Biochemist: This site sets an awkward chemical problem. Greasy aromatic and leucine side chains sit on helices, with acids and arginines scattered among them, and a glycine-rich loop lies alongside. A binder has to bury the greasy parts without stranding a charge. The target is a DUF6878 domain-containing protein from Rhodobacterales, and the binder is a nanobody, numbered here straight along its chain.

Target: MTNPQIDYAALAAEWRAERETSLKASREALVAQLRTLGISEVTAEYEGYGDSGNVEDVTVQPVEVKLPEALATEVGDFAWSLAYHHHPGFENNEGGYGTLTWDIAADSITLDHADRFVDCSHSYDEGL

Starting nanobody: QVQLVESGGGLVQAGGSLRLSCAASGYTSSIPLLGWFRQAPGKEREGVAAMIVFSDKALYADSVKGRFTISRDKGKNTVYLQMDSLKPEDTATYYCAAMREDEGGDLVAQWGQGTQVTVSS

Computed backbone of the complex, before any changes:
Amino acid sequence: MTNPQIDYAALAAEWRAERETSLKASREALVAQLRTLGISEVTAEYEGYGDSGNVEDVTVQPVEVKLPEALATEVGDFAWSLAYHHHPGFENNEGGYGTLTWDIAADSITLDHADRFVDCSHSYDEGL
Amino acid sequence: QVQLVESGGGLVQAGGSLRLSCAASGYTSSIPLLGWFRQAPGKEREGVAAMIVFSDKALYADSVKGRFTISRDKGKNTVYLQMDSLKPEDTATYYCAAMREDEGGDLVAQWGQGTQVTVSS
């Protein structure tokens, strides 16, 4: 009697579909919470390198509003997941970084994303 | 590089329960997908359960739905597999996996060393 097998491609497709759904649900919930706190803008900075990364800073407008630690963590996780969704594997090799800016009133998000790459400087020496 | 260490395997009678743990160490990044795979002797490794870390949404193979539950400790990279109503066909080496997409959109995984689960009839 053979065990059921799960196709890796099917798992990947299911995961992507659930990620899209989860991002949409998280966005809705976070916007509602952030509006309740009177926040008009969120900025999250992220960086990835060497198959690793994190969200370094989450800041808000107006600056005097204190963002509860748990909510800041949720916003950071959302920012990373959204950046990853649009730039899969950006943390590989030389990595990348960016800034998520979220207009809470309009529920409008921008990603200012940069991928790093290696370039070479060439030199030639003769008559040594 | 992430290191994954599974524990909690053992011998159990059919109908019994076990709880597997997987501790991740040596990483500083967000892992988007954590999961459990299993491999019986002479068989290919198969997916059992996975968790989308961002949302804690769980995905299961049909063969284990309703019997197995994946969970994690929020704020830590520790994932669990609660296995109830175990059957002899669940006998396998169970592997924890940390999974991410590469730039081509393919899943790539890092694996633990595995923990043996044996279900006697």

Structural biologist: Everything I say about it is computed, not measured: each effect is read by comparing how a structure prediction model scores the interfaces, and the structures are models too. In the starting model, the nanobody's CDR2 and CDR3 cover the target's Trp15, and CDR3 runs on towards Tyr84 and Gly89.

Biochemist: Start with CDR2 and CDR3 together. What's Leu59His/Glu101Lys/Glu103Asp/Leu107Asn likely to do to binding?

Structural biologist: Likely diminish it. In the parent, Leu59 packs on the target's Glu14, Trp15 and Glu18, and Leu107 on Leu11, Ala12 and Trp15. Glu101 forms salt bridges with Arg16 and Arg19, while Glu103 packs on Gly89. The mutant's own pose is too uncertain to read. My inference is that Lys101 sets a positive charge against two arginines and that His59 and Asn107 suit a greasy patch poorly, but the four edits can't be separated.

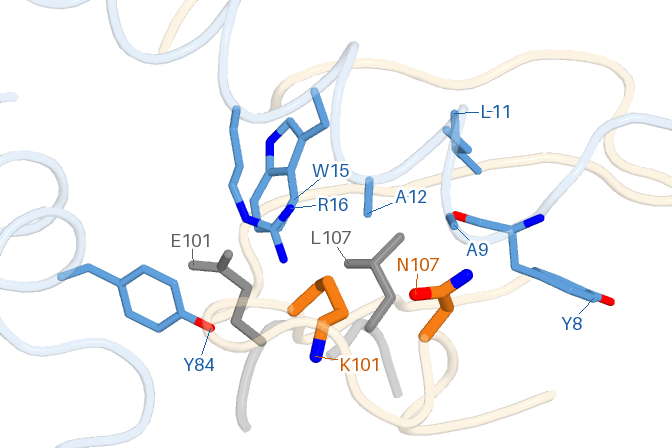
Glu101Lys and Leu107Asn, laid onto the earlier design's pose, near the target's Trp15, Arg16 and Leu11; the old side chains are gray, the new ones orange and the target's residues blue. These views use one predicted model apiece and draw its polar contacts as dashes; only those that persist from model to model count as bonds in the text.

Biochemist: Now CDR2 alone. What's the likely effect of Ile52Ser/Phe54His?

Structural biologist: Likely a loss in binding. The parent's Ile52 packs on the target's Trp15 and Glu18, and Phe54 lies against Ser22, Leu23, Ser26, Asp77, Phe78 and Ser81. The model can't place the mutant reliably, so no new contacts can be named. Both edits make the surface more polar, and Ser52 is also small, which probably costs packing.

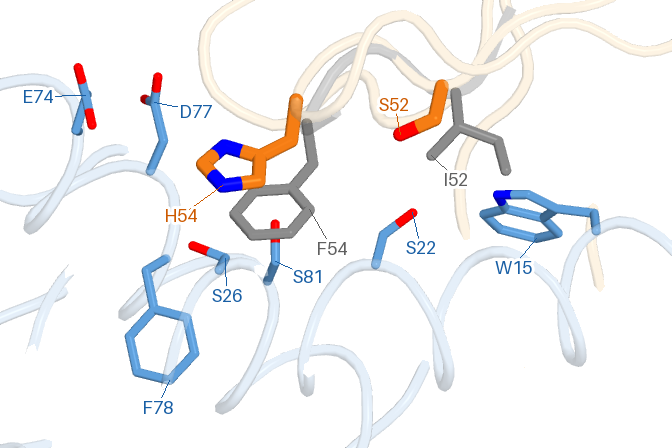
Phe54His and Ile52Ser, laid onto the earlier design's pose, near the target's Trp15, Ser22, Asp77 and Phe78.

Biochemist: Glu103, in CDR3, touches only Gly89. So if I introduce Glu103Arg, does binding go down?

Structural biologist: No, it's predicted to go up. Arg103 still packs on the target's Gly89 and adds Phe90. Its side chain also hydrogen-bonds to the backbone of Phe90 and Gly95 and forms a salt bridge with Asp115. The likely reason is charge: an arginine suits a neighbouring aspartate where a glutamate doesn't. This is a single edit, so the gain is its own, and Arg103 joins the parent.

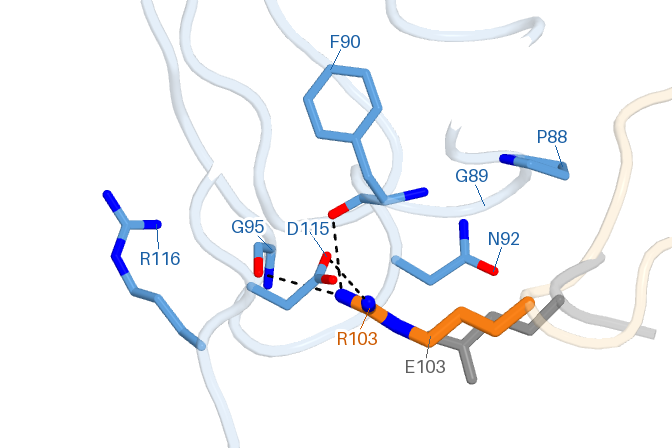
Glu103Arg near the target's Gly89, Phe90, Gly95 and Asp115.

Biochemist: CDR1 next, where Ser29 makes no steady contact. Can you tell me, please, whether binding to the target gets worse or better with the Ser29Arg variant?

Structural biologist: Most likely neither. Arg29 does find partners, a salt bridge with the target's Asp77 and packing on Trp80, and the binder's Leu107 picks up Tyr8. On paper that looks like a gain, and the contacts don't explain why the prediction stays level. The parent keeps Ser29.

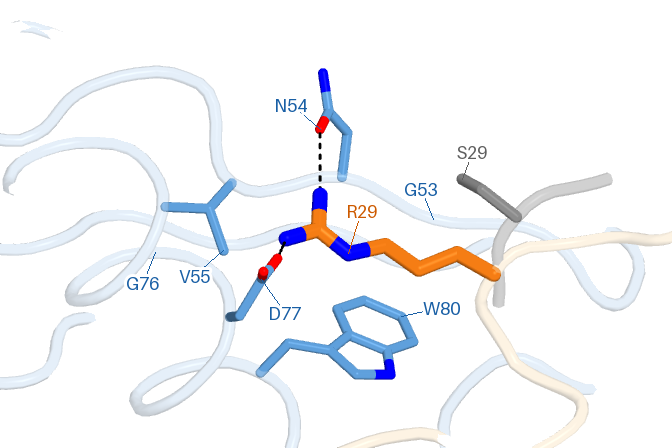
Ser29Arg near the target's Asp77 and Trp80.

Biochemist: Back to CDR3. Rate Arg100Asn/Asp106Trp as positive, negative, or null for affinity.

Structural biologist: Negative, most likely, and by a wide margin. In the parent, Arg100 packs on the target's Asp51, hydrogen-bonds to its backbone and forms a salt bridge with Glu91. Asp106 only grazes Arg16. The mutant's contacts can't be trusted. Asn100 has no charge to offer Glu91, and Trp106 is far bulkier than the aspartate it replaces; either could hurt, and nothing here tells them apart.

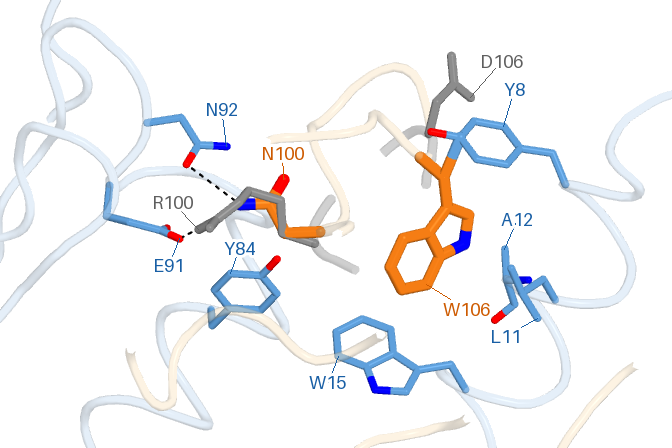
Arg100Asn and Asp106Trp near the target's Trp15, Tyr84 and Glu91.

Biochemist: What's Ile52Tyr/Arg100Glu/Arg103Val/Leu107Ile likely to do to binding?

Structural biologist: Likely diminish it, severely. The parent's Ile52 packs on the target's Glu18 and Leu107 on Trp15, while Arg100 and Arg103 form salt bridges with Glu91 and Asp115. The mutant has no dependable pose. Glu100 would bring a negative charge towards Asp51 and Glu91, and Val103 can't pair with Asp115, so lost charge matching is a fair suspicion. How much Tyr52 and Ile107 contribute is unknown.

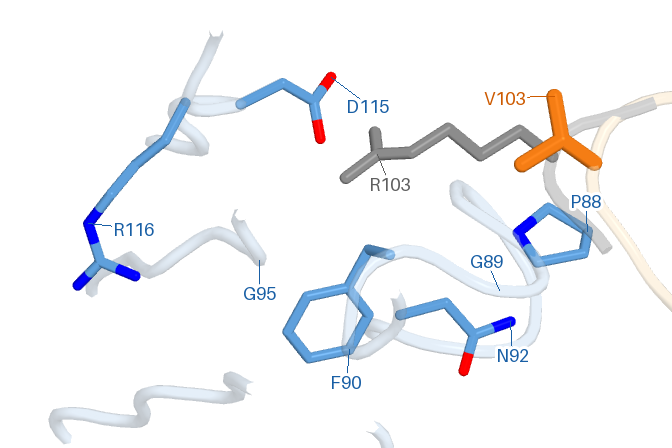
Arg103Val near the target's Gly89, Phe90 and Asp115.

Biochemist: Perhaps an aromatic at 103 could use Phe90. What's the likely effect of Arg103Phe/Gly105Trp?

Structural biologist: Likely a large loss in binding. Arg103 gives the parent its salt bridge with the target's Asp115 as well as its packing on Gly89 and Phe90, and Gly105 makes a backbone hydrogen bond to Arg16. The model doesn't settle where the new side chains go. Phe103 is greasy but uncharged, so Asp115 probably loses its partner, and Trp105 puts great bulk where there was no side chain. The two effects stay entangled.

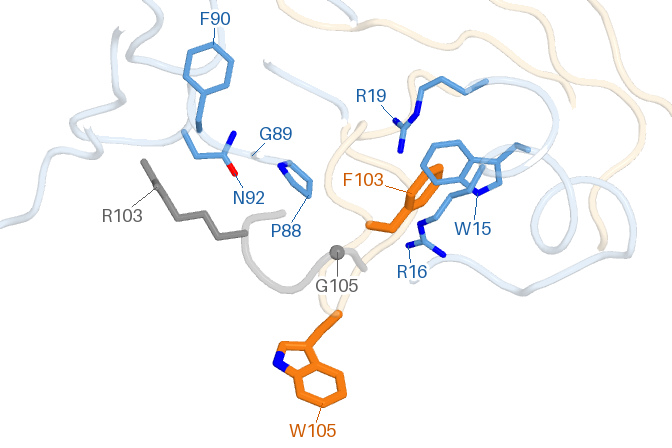
Arg103Phe and Gly105Trp, laid onto the earlier design's pose, near the target's Arg16, Gly89 and Phe90.

Biochemist: So if I introduce Arg103Tyr/Gly105Glu, does binding go down?

Structural biologist: Yes, it's predicted to drop. The same parent contacts are at stake: Arg103 with Gly89, Phe90, Gly95 and Asp115 of the target, and the backbone of Gly105 with Arg16. Again the mutant's placement is unclear. Tyr103 brings a hydroxyl but no positive charge for Asp115, which may be the cost. Glu105 has a charge that should suit Arg16, yet the pair as a whole still loses.

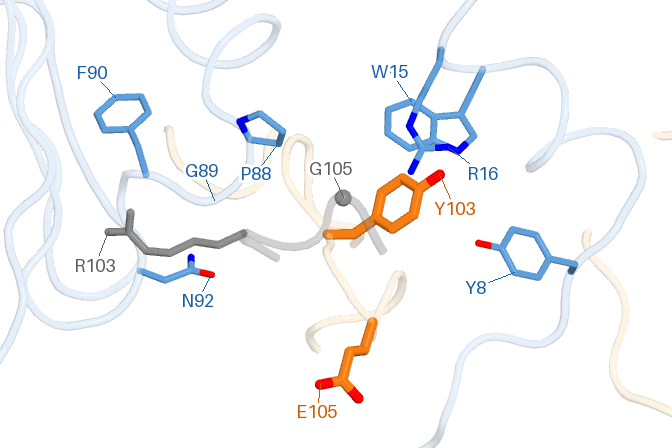
Arg103Tyr and Gly105Glu, laid onto the earlier design's pose, near the target's Arg16, Gly89 and Phe90.

Biochemist: Can you tell me, please, whether binding to the target gets worse or better with the Arg100Tyr/Asp102His variant?

Structural biologist: Worse, most likely. Arg100 holds the target's Asp51 and Glu91 in the parent, and Asp102 lightly brushes Pro88, Gly89 and Asn92. No reliable contacts emerge for the mutant. Tyr100 can't form a salt bridge with Glu91, a plausible cause, though His102 changes alongside it.

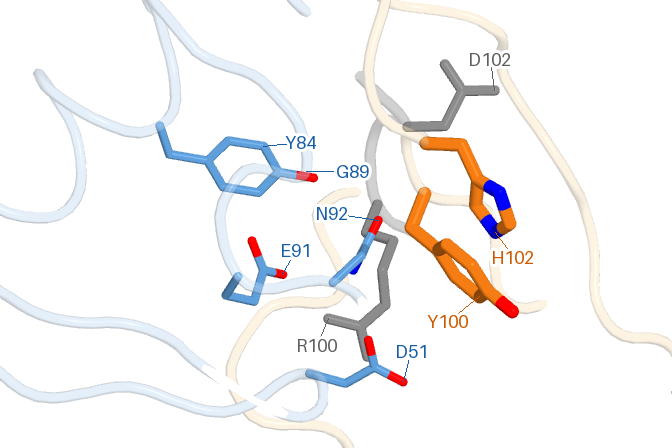
Arg100Tyr and Asp102His near the target's Asp51, Glu91 and Asn92.

Biochemist: A wider change, across CDR1 and CDR3. Rate Thr28Ser/Pro32Val/Glu101Thr/Gly105Met as positive, negative, or null for affinity.

Structural biologist: Negative, most likely. This time the mutant can be read, and it sits differently on the target. Ser28 hydrogen-bonds to Asn92, and Val32 packs on Trp15 where Pro32 packs on Tyr84. Thr101 touches only Ala12, giving up Trp15, Tyr84, Pro88 and both arginine salt bridges, and Met105 makes no steady contact. Thr101 is small as well as uncharged, so it probably replaces little of what Glu101 provides. With four edits and a new pose, that remains a guess.

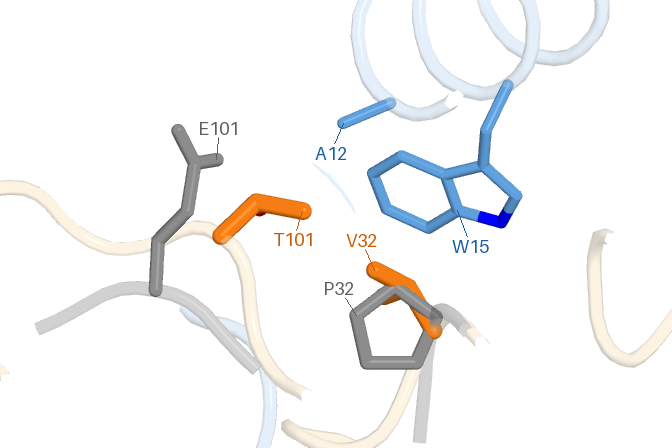
Glu101Thr and Pro32Val, with the old binder laid onto the new pose, near the target's Ala12 and Trp15.

Biochemist: What's Ser55Pro/Asp106Asn likely to do to binding?

Structural biologist: Likely nothing much. In CDR2, Ser55 hydrogen-bonds to the target's Ser22; Pro55 merely packs on it. In CDR3, Asn106 loses a glancing touch on Arg16. Elsewhere Leu107 gains Tyr8 while Pro32 lets go of Tyr84. These are small trades in both directions, which fits a level prediction, and the parent stands.

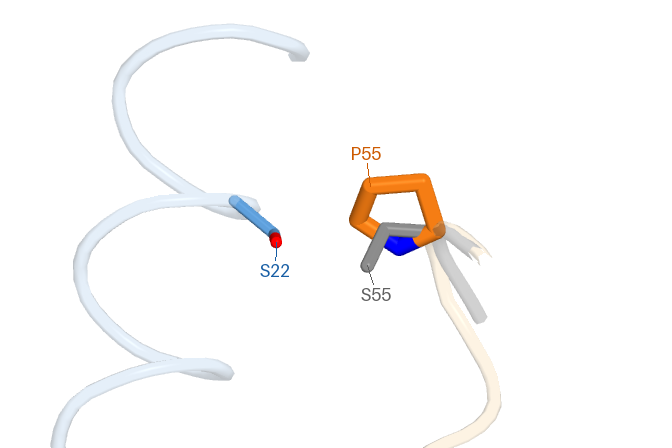
Ser55Pro near the target's Ser22.

Biochemist: Asp101 would at least keep the negative charge. What's the likely effect of Glu101Asp/Gly105Arg?

Structural biologist: Likely a loss in binding. The parent's Glu101 packs on the target's Trp15, Tyr84 and Pro88 and pairs with Arg16 and Arg19, and Gly105 uses its backbone to reach Arg16. The mutant's arrangement is too uncertain to describe. Asp101 is shorter, so it may not reach as well, and Arg105 adds positive charge close to Arg16. Either edit could be at fault.

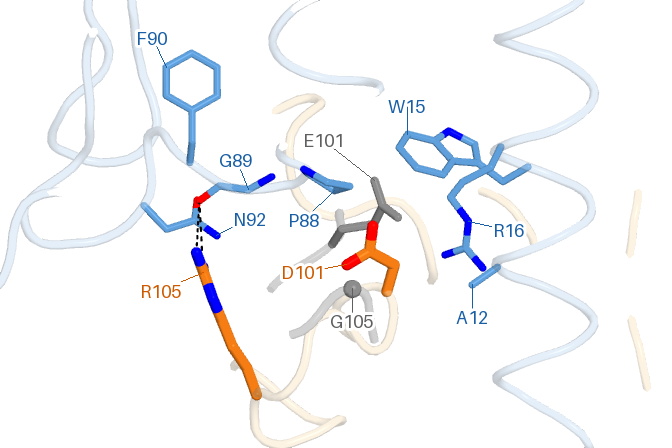
Glu101Asp and Gly105Arg near the target's Trp15, Arg16 and Pro88.

Biochemist: Return to CDR1, with Arg29 beside a smaller residue at 32. So if I introduce Ser29Arg/Pro32Ala, does binding go down?

Structural biologist: No, it's predicted to go up. The nanobody shifts on the target. Arg29 packs on Trp80, Ala32 moves from Tyr84 to Trp15, and the binder's Tyr27 now packs on Asp51 and Ser52 and hydrogen-bonds to Glu91. In exchange, Ser30 leaves Trp80, Leu33 leaves Trp15 and Ile52 leaves Glu18. Arg29 alone is predicted neutral, so the gain needs Ala32, by itself or in combination. The small alanine may allow the shift. Both edits enter the parent.

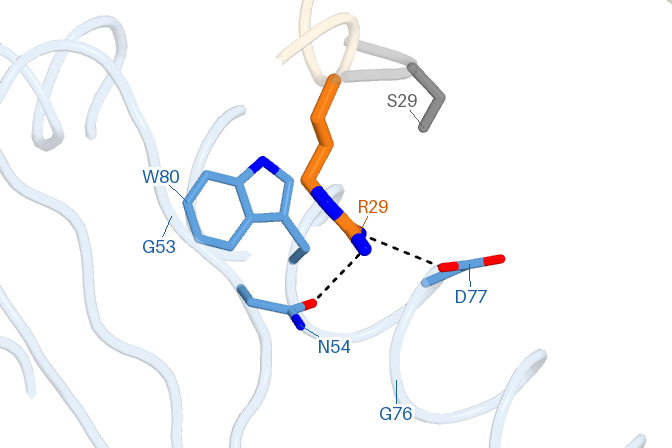
Ser29Arg, with the old binder laid onto the new pose, near the target's Asp77 and Trp80.

Biochemist: Can you tell me, please, whether binding to the target gets worse or better with the Ser30Asp/Glu101Met variant?

Structural biologist: Better, most likely. In CDR1, Asp30 keeps Ser30's packing on the target's Tyr84 and adds a salt bridge with Arg19 and a hydrogen bond to Trp80. In CDR3, Met101 loses both arginine salt bridges but keeps Trp15, Pro88 and the backbone hydrogen bond to Tyr84. Tyr27's bond to Glu91 and Gly105's to Arg16 disappear. Asp30 perhaps supplies some of the negative charge that Met101 gives up, but the two edits aren't separated. Both carry forward.

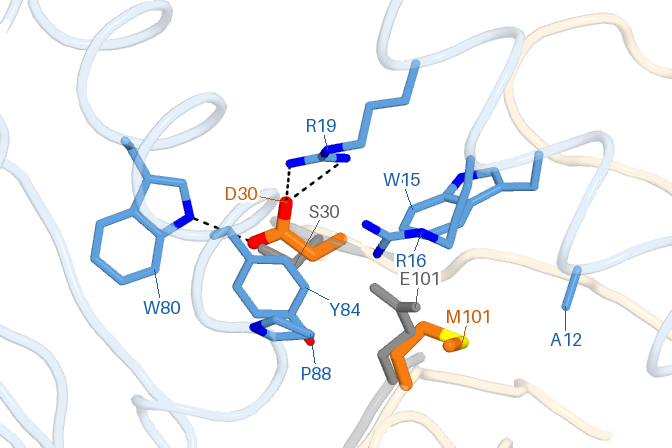
Glu101Met and Ser30Asp near the target's Trp15, Arg16, Arg19 and Trp80.

Biochemist: That parent has Met101, so the glutamate can be put back. Rate Leu33Val/Ile52Leu/Phe54Leu/Met101Glu as positive, negative, or null for affinity.

Structural biologist: Positive, most likely. Glu101 regains its salt bridges with the target's Arg16 and Arg19 and keeps its other contacts. The three greasy swaps hold their places: Val33 on Leu11, Leu52 on Leu11, Glu14 and Trp15, and Leu54 on Trp15, Glu18 and Arg19. Asp30 loses its salt bridge with Arg19, while Gly105 recovers its backbone bond to Arg16. The restored charge pairing is the clearest candidate for the gain, though not a proven one. All four edits join the parent.

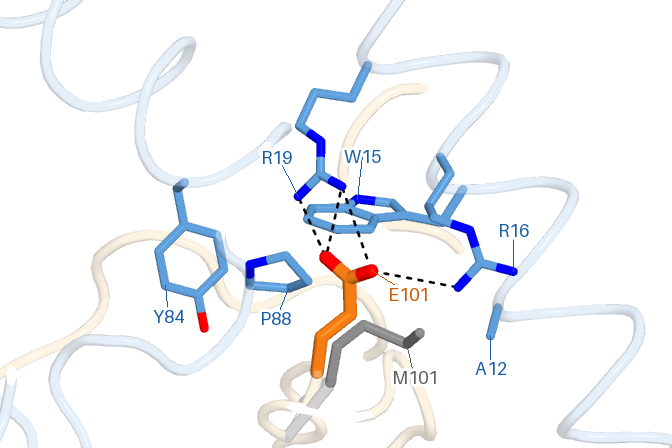
Met101Glu near the target's Trp15, Arg16, Arg19 and Pro88.

Biochemist: What's Arg29Gln/Asp30Ile/Ile31Ser/Leu54Ile likely to do to binding?

Structural biologist: Likely diminish it, by a lot. The parent's Arg29 forms a salt bridge with the target's Asp77 and packs on Trp80; Gln29 holds nothing steadily. Ile30 keeps Trp80 only by packing, without Asp30's hydrogen bond or its contact with Tyr84. Ser31 grazes Trp15 just as Ile31 does, and Ile54 keeps Leu54's contacts. Arg100 gains a salt bridge with Asp51, but evidently not enough. Losing both charges in CDR1 is the likeliest cause.

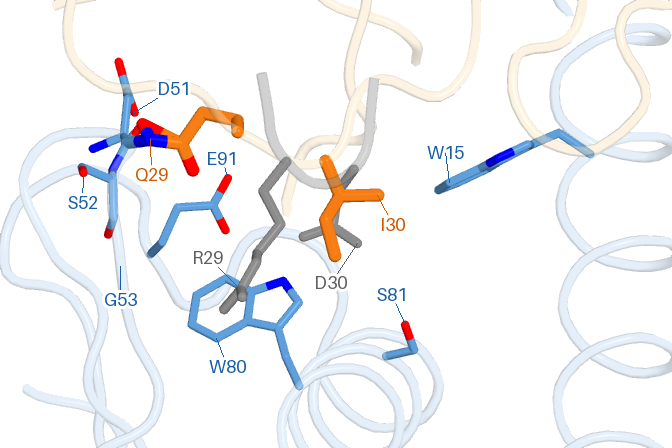
Arg29Gln and Asp30Ile near the target's Trp80, Asp51 and Ser52.

Biochemist: What's the likely effect of Leu54Ile/Asp102Asn?

Structural biologist: Likely no real change. Ile54 keeps the target's Trp15 and Glu18 but loses Arg19, and Ser55 drops a hydrogen bond to Glu18. Asn102 brushes Pro88, Gly89 and Asn92 exactly as Asp102 does. Leucine and isoleucine are equally greasy and alike in size, which probably explains the tolerance. The parent is unchanged.

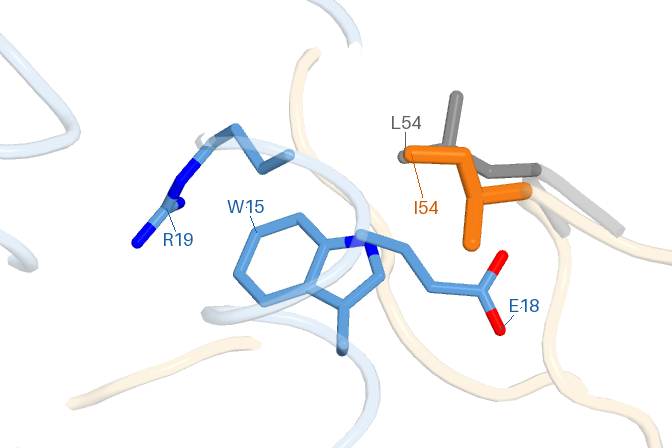
Leu54Ile near the target's Trp15, Glu18 and Arg19.

Biochemist: So if I introduce Arg29Phe/Asp30Gly/Ala32Pro/Leu52Ile, does binding go down?

Structural biologist: Yes, and the predicted drop is large. Phe29 packs on the target's Gly53, Asn54, Val55 and Trp80 but can't pair with Asp77. Gly30 has no steady contact, where Asp30 holds Trp80 and Tyr84. Pro32 stays on Trp15, and Ile52 even adds Glu18, yet Tyr27 comes off Asp51 and Ser52. More greasy contact evidently doesn't make up for what goes, perhaps the CDR1 charges above all, though four edits change at once.

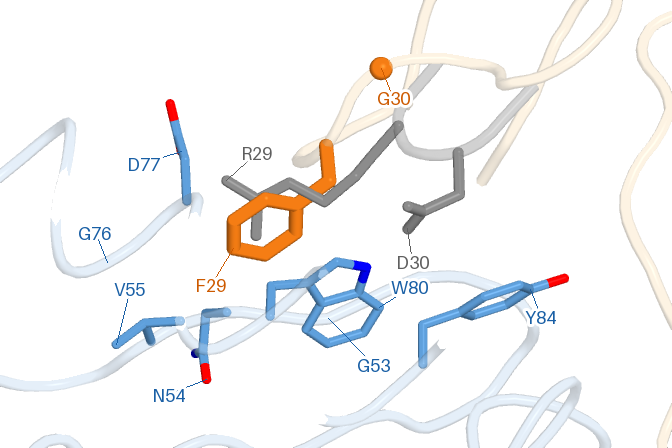
Arg29Phe and Asp30Gly near the target's Asp77, Trp80 and Tyr84.

Biochemist: Which design does that leave as the best?

Structural biologist: The parent of that last mutant. It differs from the start by Ser29Arg, Ser30Asp, Pro32Ala, Leu33Val, Ile52Leu, Phe54Leu and Glu103Arg. It is predicted to bind far better than the start, with moderate confidence in its interface.

Final nanobody: QVQLVESGGGLVQAGGSLRLSCAASGYTRDIAVLGWFRQAPGKEREGVAAMLVLSDKALYADSVKGRFTISRDKGKNTVYLQMDSLKPEDTATYYCAAMREDRGGDLVAQWGQGTQVTVSS

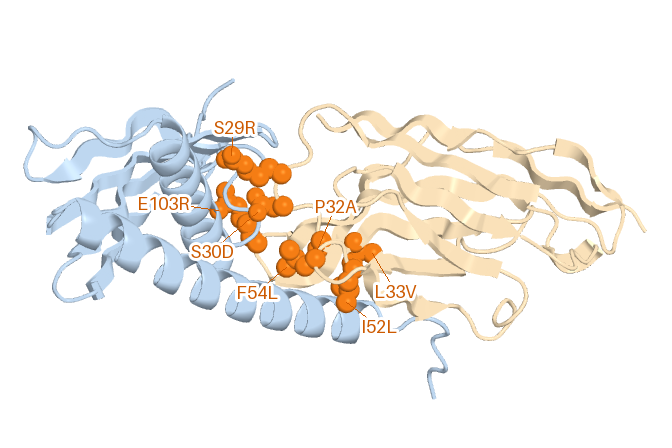
The whole final complex, with the target in pale blue, the binder in pale orange and the side chains that differ from the start as orange spheres.

Biochemist: So what does this target want from a binder?

Structural biologist: The predictions favor matched charges around a greasy centre. The best-supported position is 103, which wants an arginine for the target's Asp115 and the Phe90 loop; Val, Phe and Tyr all sit in losing mutants there, though always with other edits. Position 101 favors glutamate, long enough to pack on Trp15 and Pro88 while pairing with Arg16 and Arg19. Methionine is tolerated in one winning pair, whereas Lys, Thr and Asp appear only in losing combinations.

In CDR1, Arg29 facing Asp77 and Asp30 facing Trp80 and Tyr84 look valuable together, with a small Ala32 beside them. Arg29 alone does nothing in the original pose, so its worth seems to depend on context.

In CDR2, positions 52 and 54 want plain greasy side chains against Trp15. Leucine serves at both, isoleucine at 54 looks equivalent, and the polar Ser52/His54 pair loses. Leu59 and Leu107 also face greasy ground, and their polar replacements fail in company.

I'd leave Gly105 alone: Trp, Glu, Met and Arg each appear there in a losing mutant, never tested singly. Arg100 is less certain. Replacing it goes badly in the earlier pose, but it makes no listed contact in the final one. Above all, avoid trading a paired charge for extra grease, and avoid placing a charge beside its like.